Mutating an antibody Fv against an HTH cro/C1-type domain-containing protein

The target is an HTH cro/C1-type domain-containing protein: MSSQVRWSDLRDEYVEQAGGEAAFRSEKEQVLAELIGSRLAEIRRQRGLTQQQVADRMGVTKGRISQIERGKISGQDVVARFAVALGGQLHQAIYFDDGNIAAIA

The starting Fv, numbered sequentially along each chain: VH: EVQLQQSGPELVKPGASVKISCKASGYTFTDYTINWVKQSPEKSLEWIGEMDPELLIITYNQNFKAKATLTVDQSSSTAYMQLKSLTSEDSAVYYCARLNDNLPVDDKYVMDVWGTGTTVTVSS VL: DIQMTQSPASLSASVGATVTITCRTSENIEDHLAWYQQRQGKSPQLLVYAASYLGDGVPSRFSGSGSGTQYSLKINSLQSEDVARYYCQHLYKDPLTFGGGTQLEIK

A model of the two together, with the target as the first chain:
Amino acid sequence: MSSQVRWSDLRDEYVEQAGGEAAFRSEKEQVLAELIGSRLAEIRRQRGLTQQQVADRMGVTKGRISQIERGKISGQDVVARFAVALGGQLHQAIYFDDGNIAAIA
Amino acid sequence: EVQLQQSGPELVKPGASVKISCKASGYTFTDYTINWVKQSPEKSLEWIGEMDPELLIITYNQNFKAKATLTVDQSSSTAYMQLKSLTSEDSAVYYCARLNDNLPVDDKYVMDVWGTGTTVTVSS
Amino acid sequence: DIQMTQSPASLSASVGATVTITCRTSENIEDHLAWYQQRQGKSPQLLVYAASYLGDGVPSRFSGSGSGTQYSLKINSLQSEDVARYYCQHLYKDPLTFGGGTQLEIK
Repeated sequence: MSSQVRWSDLRDEYVEQAGGEAAFRSEKEQVLAELIGSRLAEIRRQRGLTQQQVADRMGVTKGRISQIERGKISGQDVVARFAVALGGQLHQAIYFDDGNIAAIA
Repeated sequence: EVQLQQSGPELVKPGASVKISCKASGYTFTDYTINWVKQSPEKSLEWIGEMDPELLIITYNQNFKAKATLTVDQSSSTAYMQLKSLTSEDSAVYYCARLNDNLPVDDKYVMDVWGTGTTVTVSS
Repeated sequence: DIQMTQSPASLSASVGATVTITCRTSENIEDHLAWYQQRQGKSPQLLVYAASYLGDGVPSRFSGSGSGTQYSLKINSLQSEDVARYYCQHLYKDPLTFGGGTQLEIK
């Protein structure tokens, strides 16, 4: 009798081994989160802001800002809130090879 | 007082698994990450990984990804590390440590509180 | 990975002496360095963070210094209770790594 192994069955095993659904994250996603966090820290420093000042604006602890800057980022909404705390706005855009740029938000 | 109380010593056979607990008290558990460190019998220290107990985000040292699994129970303020497929090379003292990013300096953090340590002995 | 070279591996000194332990890093870690003390049979305890800041409750005879790729822990007026193993650690980027440790003894 052949057994069919579905990715959803294997994924559930992987998620349990990684400590639950929220802990399961591809290595590529974590590397990207670390790059984004590092870039947010660089922008904060360029704007002359301390981690505590950003924390106050976001309503979180300084430690949470430090964790975000180390790549502990739960989603794009956190990045957008961080951008507002820096005095800016996070925008998404599509870049076309003909040079056009279309903003989406 | 901030404390990390670890489970007691383990004597286990090769090939078995062990789950070490680290119960936090004296602070808000989800505000700080928990790190795990191995101390070999030769007294070398190796970082195993980091668990963010709020977001459940885990970062592993590549050398430990196949060996260790980090979990938390937020309701009991307890972090866990499971070690699998044990060999004599896994005999060590294992520490949990709180990572403090709330220091009075920007961009710096440190393991400011260490757990009581759990000795794992894998019998040959 | 950032290599942490700690020296000496062991040292022996008299009570009241001044001793220095050094930690060299394979790349600039921008003062992301900590020192820990581990007495025999005990857990590590924080001494110094961010290269030069004393942890809470740490006696002022301990001090950290250095920058870039070279850092030091200095113990003035050595006490008998300072017999321990000392570690440096970088916290600059993953993976976090430790120096090999220095065993301090009293003559």

Every structure and outcome here is computed, and nothing has been measured.

Step 1. H:L103S is predicted to be detrimental (H: and L: mark the binder's heavy and light chains; unprefixed residues are the target's). This CDR-H3 position keeps its backbone hydrogen bond to K62, but H:V105 loses its own, H:D106 comes off T50 and H:L55 comes off K72. Leucine may help hold the loop in shape. The starting design remains the incumbent.

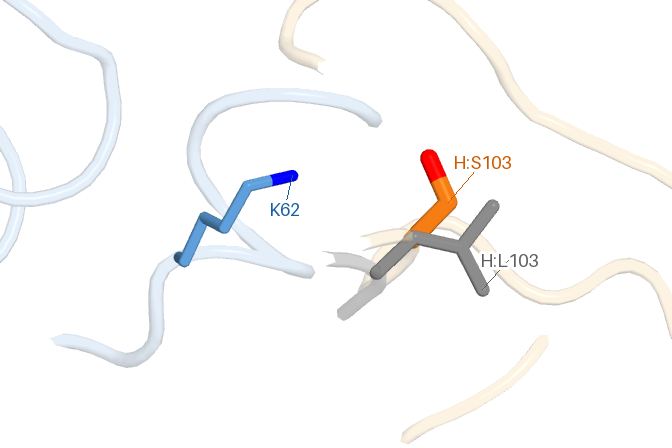
H:L103S beside K62, with the old side chain in gray, the new one in orange and the target's residues in blue. The close-ups each come from a single predicted structure, whose polar contacts are dashed; the discussion ignores those that don't recur across predictions.

Step 2. With H:D52W/H:L55Y, the Fv is expected to bind far less readily. In the incumbent's CDR-H2, H:D52 forms a salt bridge with R64 and H:L55 rests against K72 and S74. The variant has no reliable placement on the target. Two aromatics may crowd this patch, though neither can be blamed individually.

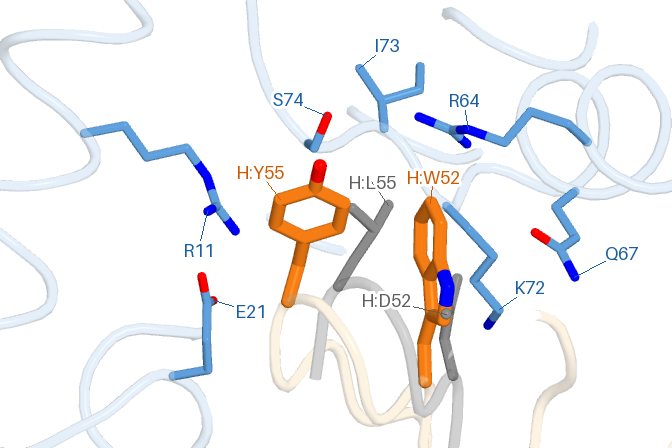
H:D52W/H:L55Y with target residues including R64, Q67, K72 and S74.

Step 3. For H:D52L/H:T59D, predicted binding improves. H:L52 gives up the R64 salt bridge to lie against Q67 and K72. H:D59 turns a hydrogen bond with K72 into salt bridges with R25 and K72 and touches Q30, although it sits near the acidic E34. Lysine offers both a greasy stem and a charged tip, which may suit this pair. Both mutations are carried forward.

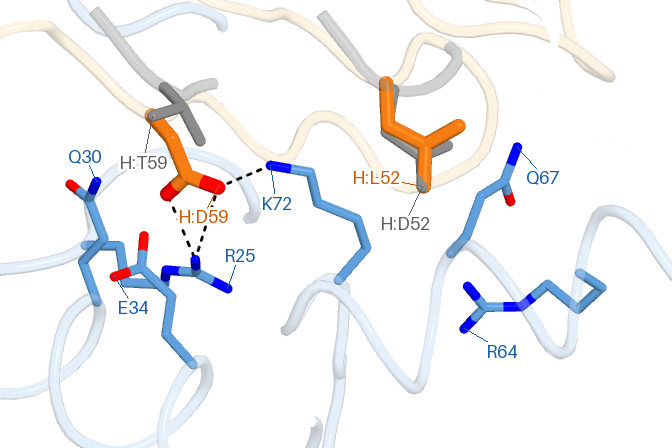
H:D52L/H:T59D among R25, Q30, E34, R64, Q67 and K72.

Step 4. H:E50Y/H:L55H/H:L56V/H:D106S is modelled as much looser than the incumbent. It removes the acids that pair with R70 and K72 (H:E50) and R44 (H:D106), along with leucines touching S74 and A23. No dependable complex emerges, so lost charge pairing is only a plausible explanation.

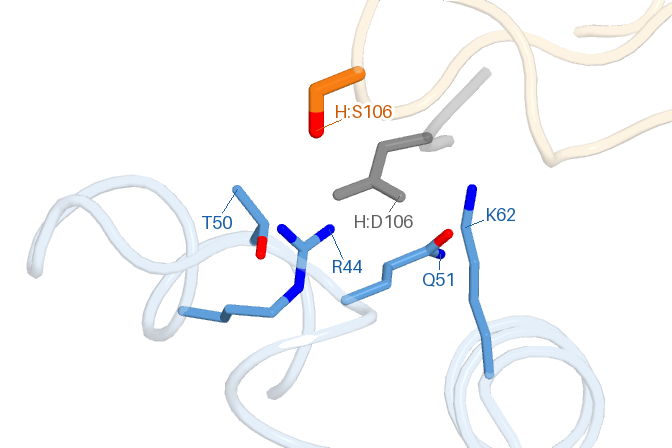
H:D106S with R44, T50, Q51 and K62.

Step 5. In silico, affinity declines with H:D101G. The CDR-H3 aspartate fits against G63, S66 and Q67, hydrogen bonds to S66 and pairs with R70. Glycine only grazes K62, G63 and S66. New contacts from H:L99 to R70 and H:D106 to K62 apparently cannot compensate.

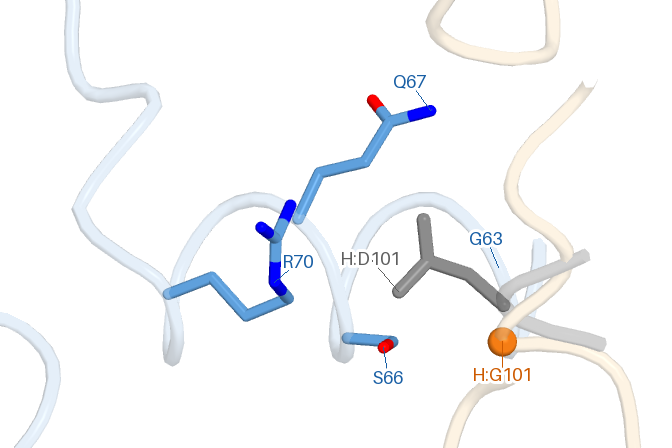
H:D101G facing G63, S66, Q67 and R70.

Step 6. Under H:L52V/H:L56F/H:I58L/H:N102K, predicted binding is far worse. The shorter H:V52 keeps K72 but loses Q67. H:F56 and H:L58 settle around A22, while H:K102 makes as little contact as the asparagine did. H:D31 and H:D101 also let go of Q67, and H:D101 loses its S66 hydrogen bond. That erosion may matter, but no single mutation is isolated.

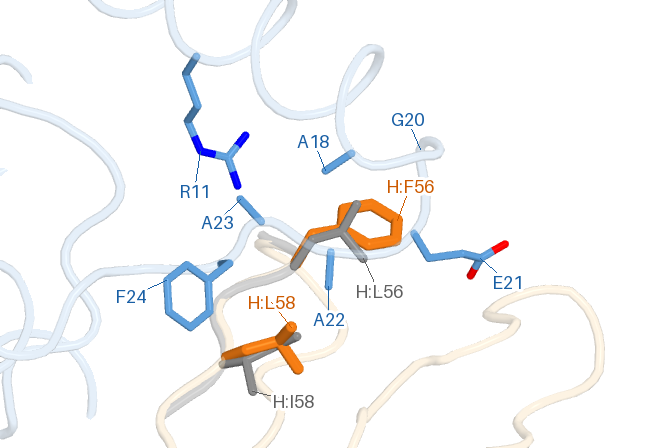
H:L56F/H:I58L with target residues including A18, E21, A22 and A23.

Step 7. The computed verdict on H:D31N/H:L56Y/H:N102E/H:D106W is strongly detrimental. The incumbent has a backbone hydrogen bond between H:D31 and Q67, H:L56 on A23, H:N102 hardly engaged, and H:D106 against R44, T50 and Q51. The variant cannot be placed with confidence. Swapping the partner of R44 for a bulky tryptophan is one suspect.

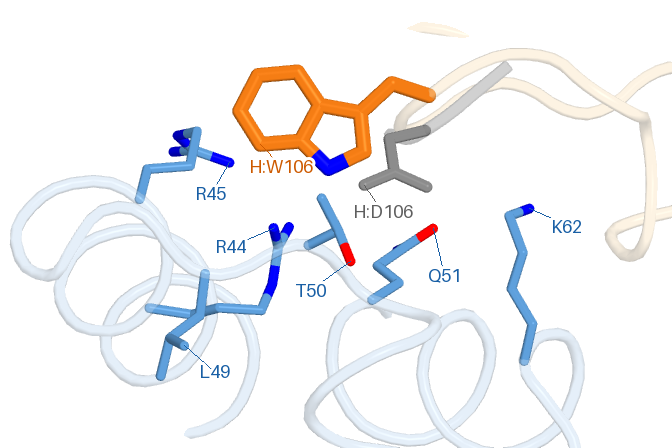
H:D106W with R44, R45, L49, T50, Q51 and K62.

Step 8. With H:N102F, the Fv is expected to bind more readily. Asparagine only brushes K62 and G63, whereas phenylalanine lies against T61 and G63, and H:L99 also gains contact with R70. Glycine has no side chain, so G63 probably leaves an open surface that a flat ring can cover. This becomes the incumbent.

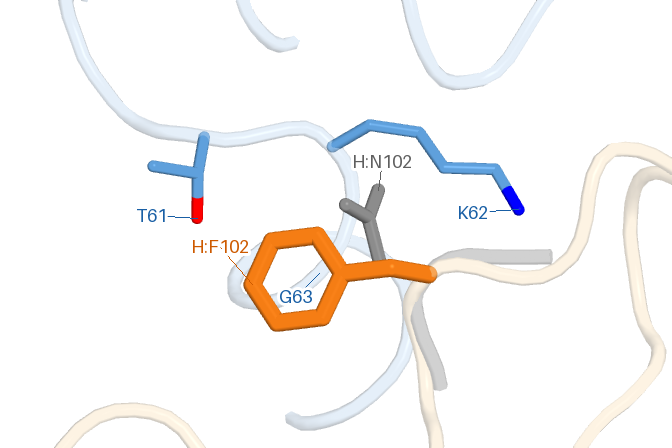
H:N102F beside T61, K62 and G63.

Step 9. For the reversion H:D59T, predicted binding is about unchanged. Threonine keeps the Q30 contact and replaces the R25 and K72 salt bridges with a hydrogen bond to K72. The charge seems dispensable, perhaps because nearby E34 offsets its benefit. That hints that H:D52L mattered more in step 3. The incumbent keeps H:D59.

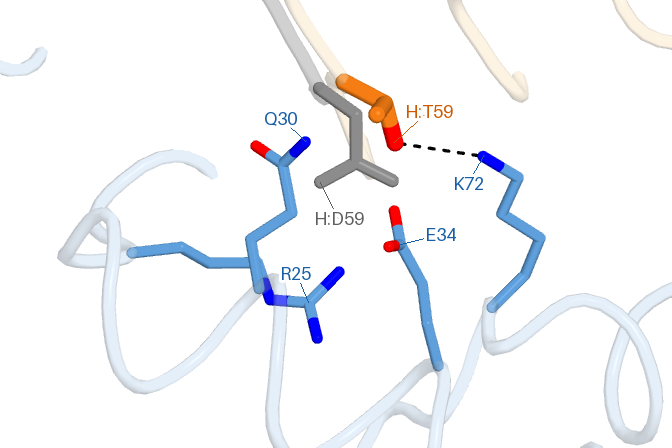
H:D59T among R25, Q30, E34 and K72.

Step 10. H:L56F/H:D59Y/H:F102L/L:D94S is modelled as far looser than the incumbent. H:Y59 spreads across R25, Q30, E34, G71 and K72 but forms no salt bridges, H:L102 loses T61, and H:F56 hardly reaches the target. In CDR-L3, L:S94 replaces a like-charge approach to E34 with a hydrogen bond. Several changes look attractive, so the contacts explain the result poorly, though losing the H:F102 ring may contribute.

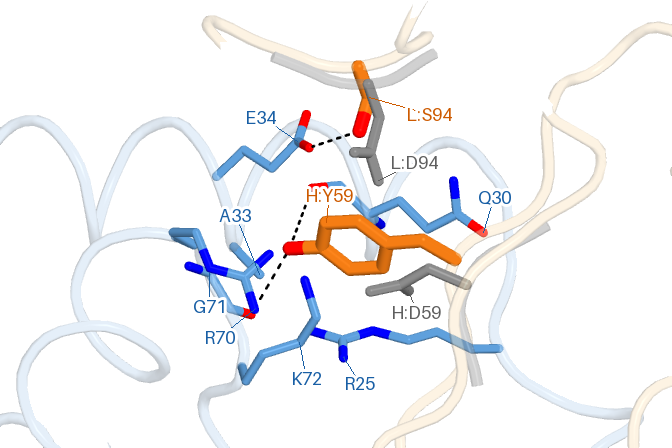
H:D59Y/L:D94S with target residues including R25, Q30, E34, G71 and K72.

Step 11. Computed affinity falls with H:L56F/H:D106N/H:D107N/H:Y109I. Both asparagines keep hydrogen bonds with Q51, but the salt bridges to R44 and R45 disappear. H:I109 still touches R70, and H:F56 stays peripheral. Since the amides preserve shape, lost charge is the likeliest cause, although it is not tested alone.

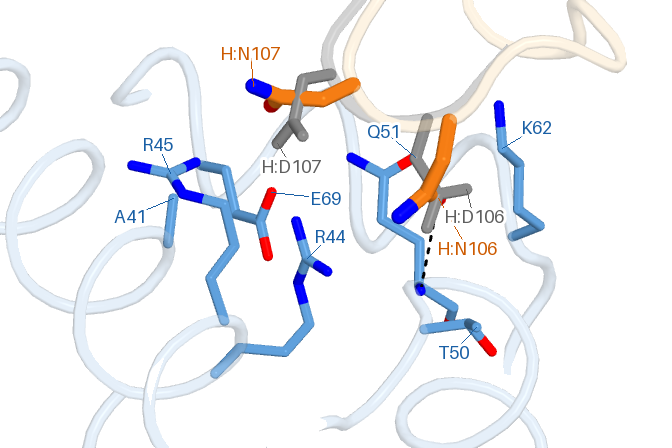
H:D106N/H:D107N with target residues including R44, R45, T50 and Q51.

Step 12. Under H:D101S, predicted binding is much worse. Serine retains only the G63 contact, giving up S66, Q67 and the R70 salt bridge. A small, neutral hydroxyl appears to be a poor substitute for the carboxylate.

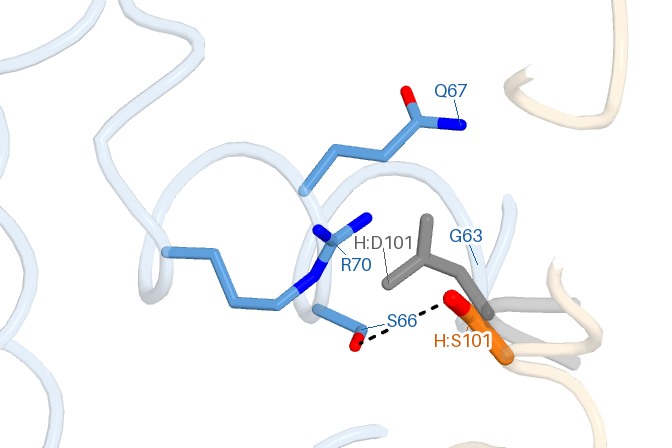
H:D101S facing G63, S66, Q67 and R70.

Step 13. H:D101H is predicted to be strongly detrimental. Histidine preserves the contacts with G63, S66 and Q67, including the S66 hydrogen bond, and touches R70 without a salt bridge. L:D94 pairs with R70 instead, to no avail. Taken with glycine and serine, this suggests the position needs a negative charge as well as a good fit.

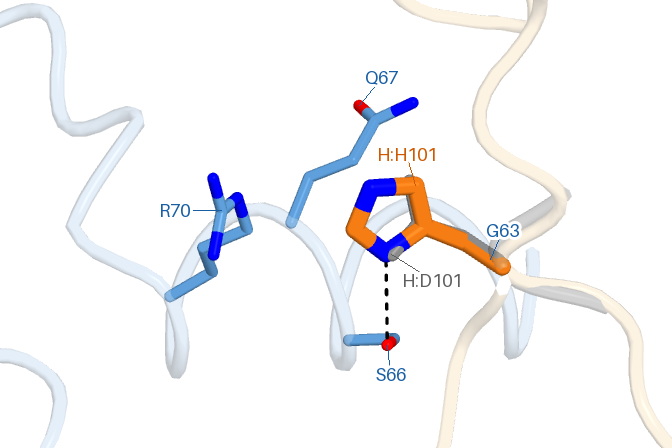
H:D101H facing G63, S66, Q67 and R70.

Step 14. With H:L103E/H:Y109W, the Fv is expected to bind far less readily. In the incumbent, H:L103 has a backbone hydrogen bond to K62 and H:Y109 leans on R70. The variant's pose is too uncertain to interpret. An altered CDR-H3 shape would fit step 1, but the larger ring could equally be responsible.

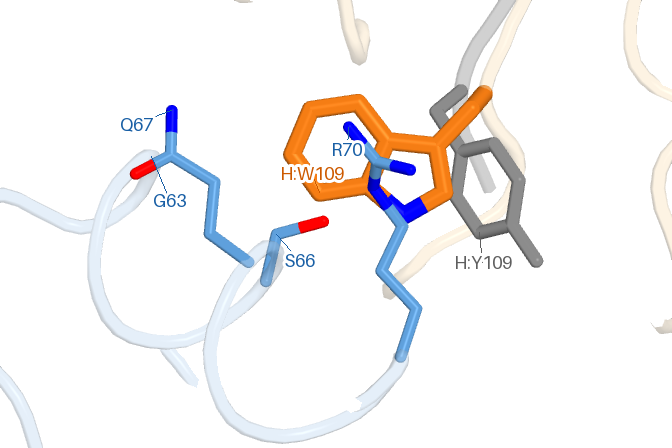
H:Y109W overlaid on the earlier design's pose, with G63, S66, Q67 and R70.

Step 15. For H:L99M, predicted binding stays about the same. Methionine makes only glancing contact with R70, which leucine sits against, while H:I57 picks up I73. This CDR-H3 contact seems minor or easily offset, and the incumbent stands.

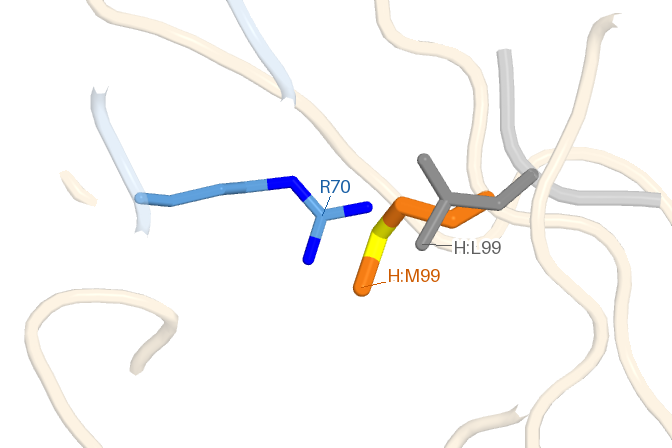
H:L99M beside R70.

Step 16. H:F102L/H:D106A is modelled as much looser than the incumbent. Leucine again reaches G63 but not T61. Alanine loses R44 and T50 and scarcely meets Q51, and elsewhere H:L52 comes off Q67. Both mutations strip contacts from CDR-H3, and their shares cannot be separated.

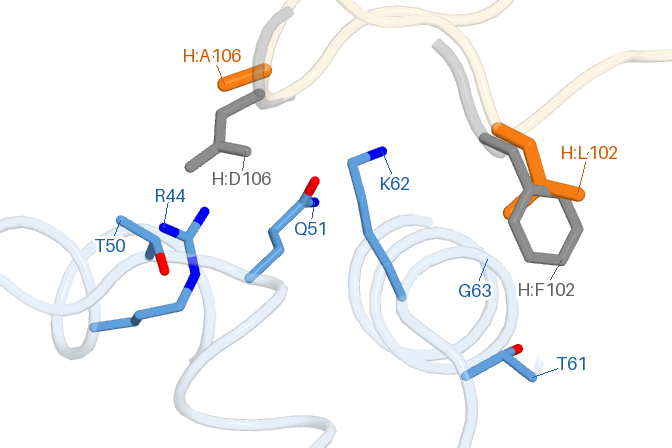
H:F102L/H:D106A with R44, T50, Q51, T61, K62 and G63.

Step 17. In silico, affinity drops sharply with H:E50L/H:L56T/H:D59K/L:D94G. H:L56 is peripheral and L:D94 borders E34, but H:E50 and H:D59 between them pair with R25, R70 and K72. Removing both acids and adding a lysine plausibly makes this basic patch repulsive, though there is no trustworthy pose to confirm it.

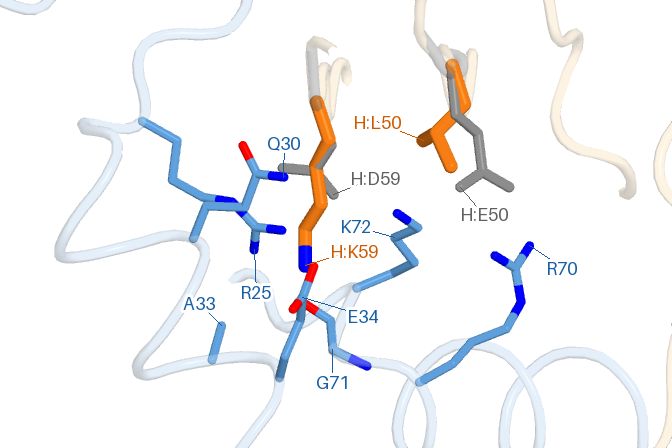
H:E50L/H:D59K overlaid on the earlier design's pose, with target residues including R25, E34, R70 and K72.

Step 18. Under H:L55P/H:D59T/H:L99M/H:V105D, predicted binding is better. H:P55 sits against I73, where leucine only skimmed R64 and S74. H:T59 trades its salt bridges for a hydrogen bond to R25, while H:M99 and H:D105 make little contact. Nearby, H:L52 leaves Q67 and gains I73, H:T33 meets Q67, and H:E54 gains a backbone hydrogen bond to R64. H:D59T and H:L99M are each about neutral alone, so proline may be resetting CDR-H2, but H:V105D or the combination could also matter. All four are kept.

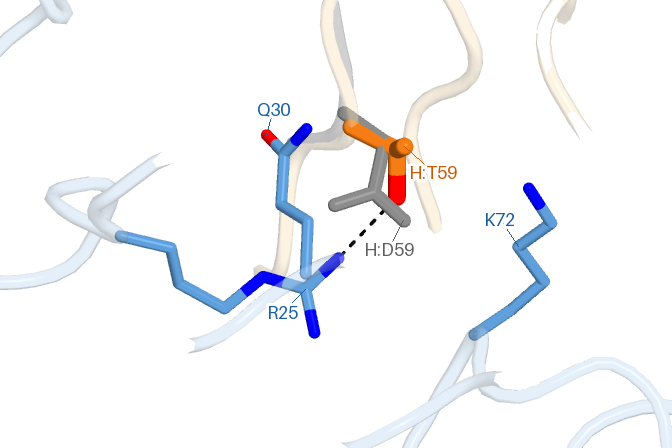
H:D59T with R25, Q30 and K72.

The best design overall is the one from step 18, which is predicted to bind far better than the start. It carries H:D52L/H:L55P/H:L99M/H:N102F/H:V105D, with H:T59 restored: VH: EVQLQQSGPELVKPGASVKISCKASGYTFTDYTINWVKQSPEKSLEWIGEMLPEPLIITYNQNFKAKATLTVDQSSSTAYMQLKSLTSEDSAVYYCARMNDFLPDDDKYVMDVWGTGTTVTVSS VL: DIQMTQSPASLSASVGATVTITCRTSENIEDHLAWYQQRQGKSPQLLVYAASYLGDGVPSRFSGSGSGTQYSLKINSLQSEDVARYYCQHLYKDPLTFGGGTQLEIK

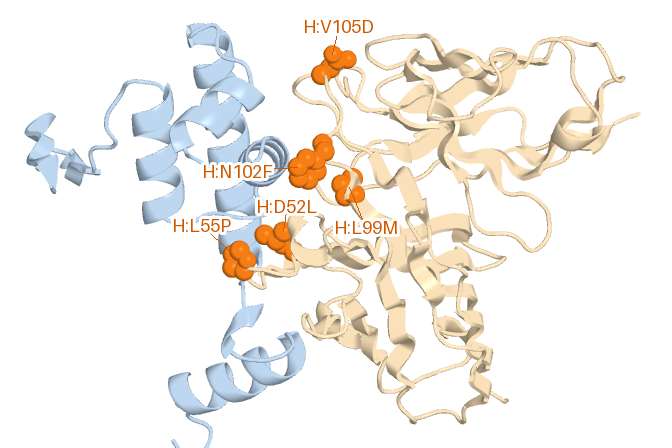
The final complex, with the target in pale blue, the binder in pale orange and side chains that differ from the start as orange spheres.

For this target, the predictions favor a CDR-H3 with well-placed acids. H:D101, against S66 and R70, has the clearest support, since glycine, serine and histidine each do worse. H:D106 and H:D107 facing the R44 and R45 patch, and H:E50 in CDR-H2 facing R70 and K72, also look worth keeping, although that evidence comes from combined mutations.

Around those charges, the predictions favor nonpolar contact: an aromatic ring at H:F102 over T61 and G63, and, less certainly, the moderately sized H:L52 and H:P55 against I73. Leucine is preferred to serine at H:103, even though its contact runs through the backbone. There is latitude at H:59 for threonine or aspartate, and at H:99 for leucine or methionine. What the predictions disfavor is neutralizing the key acids and, judging from combined mutations, shrinking H:F102 or putting large aromatics at both H:52 and H:55.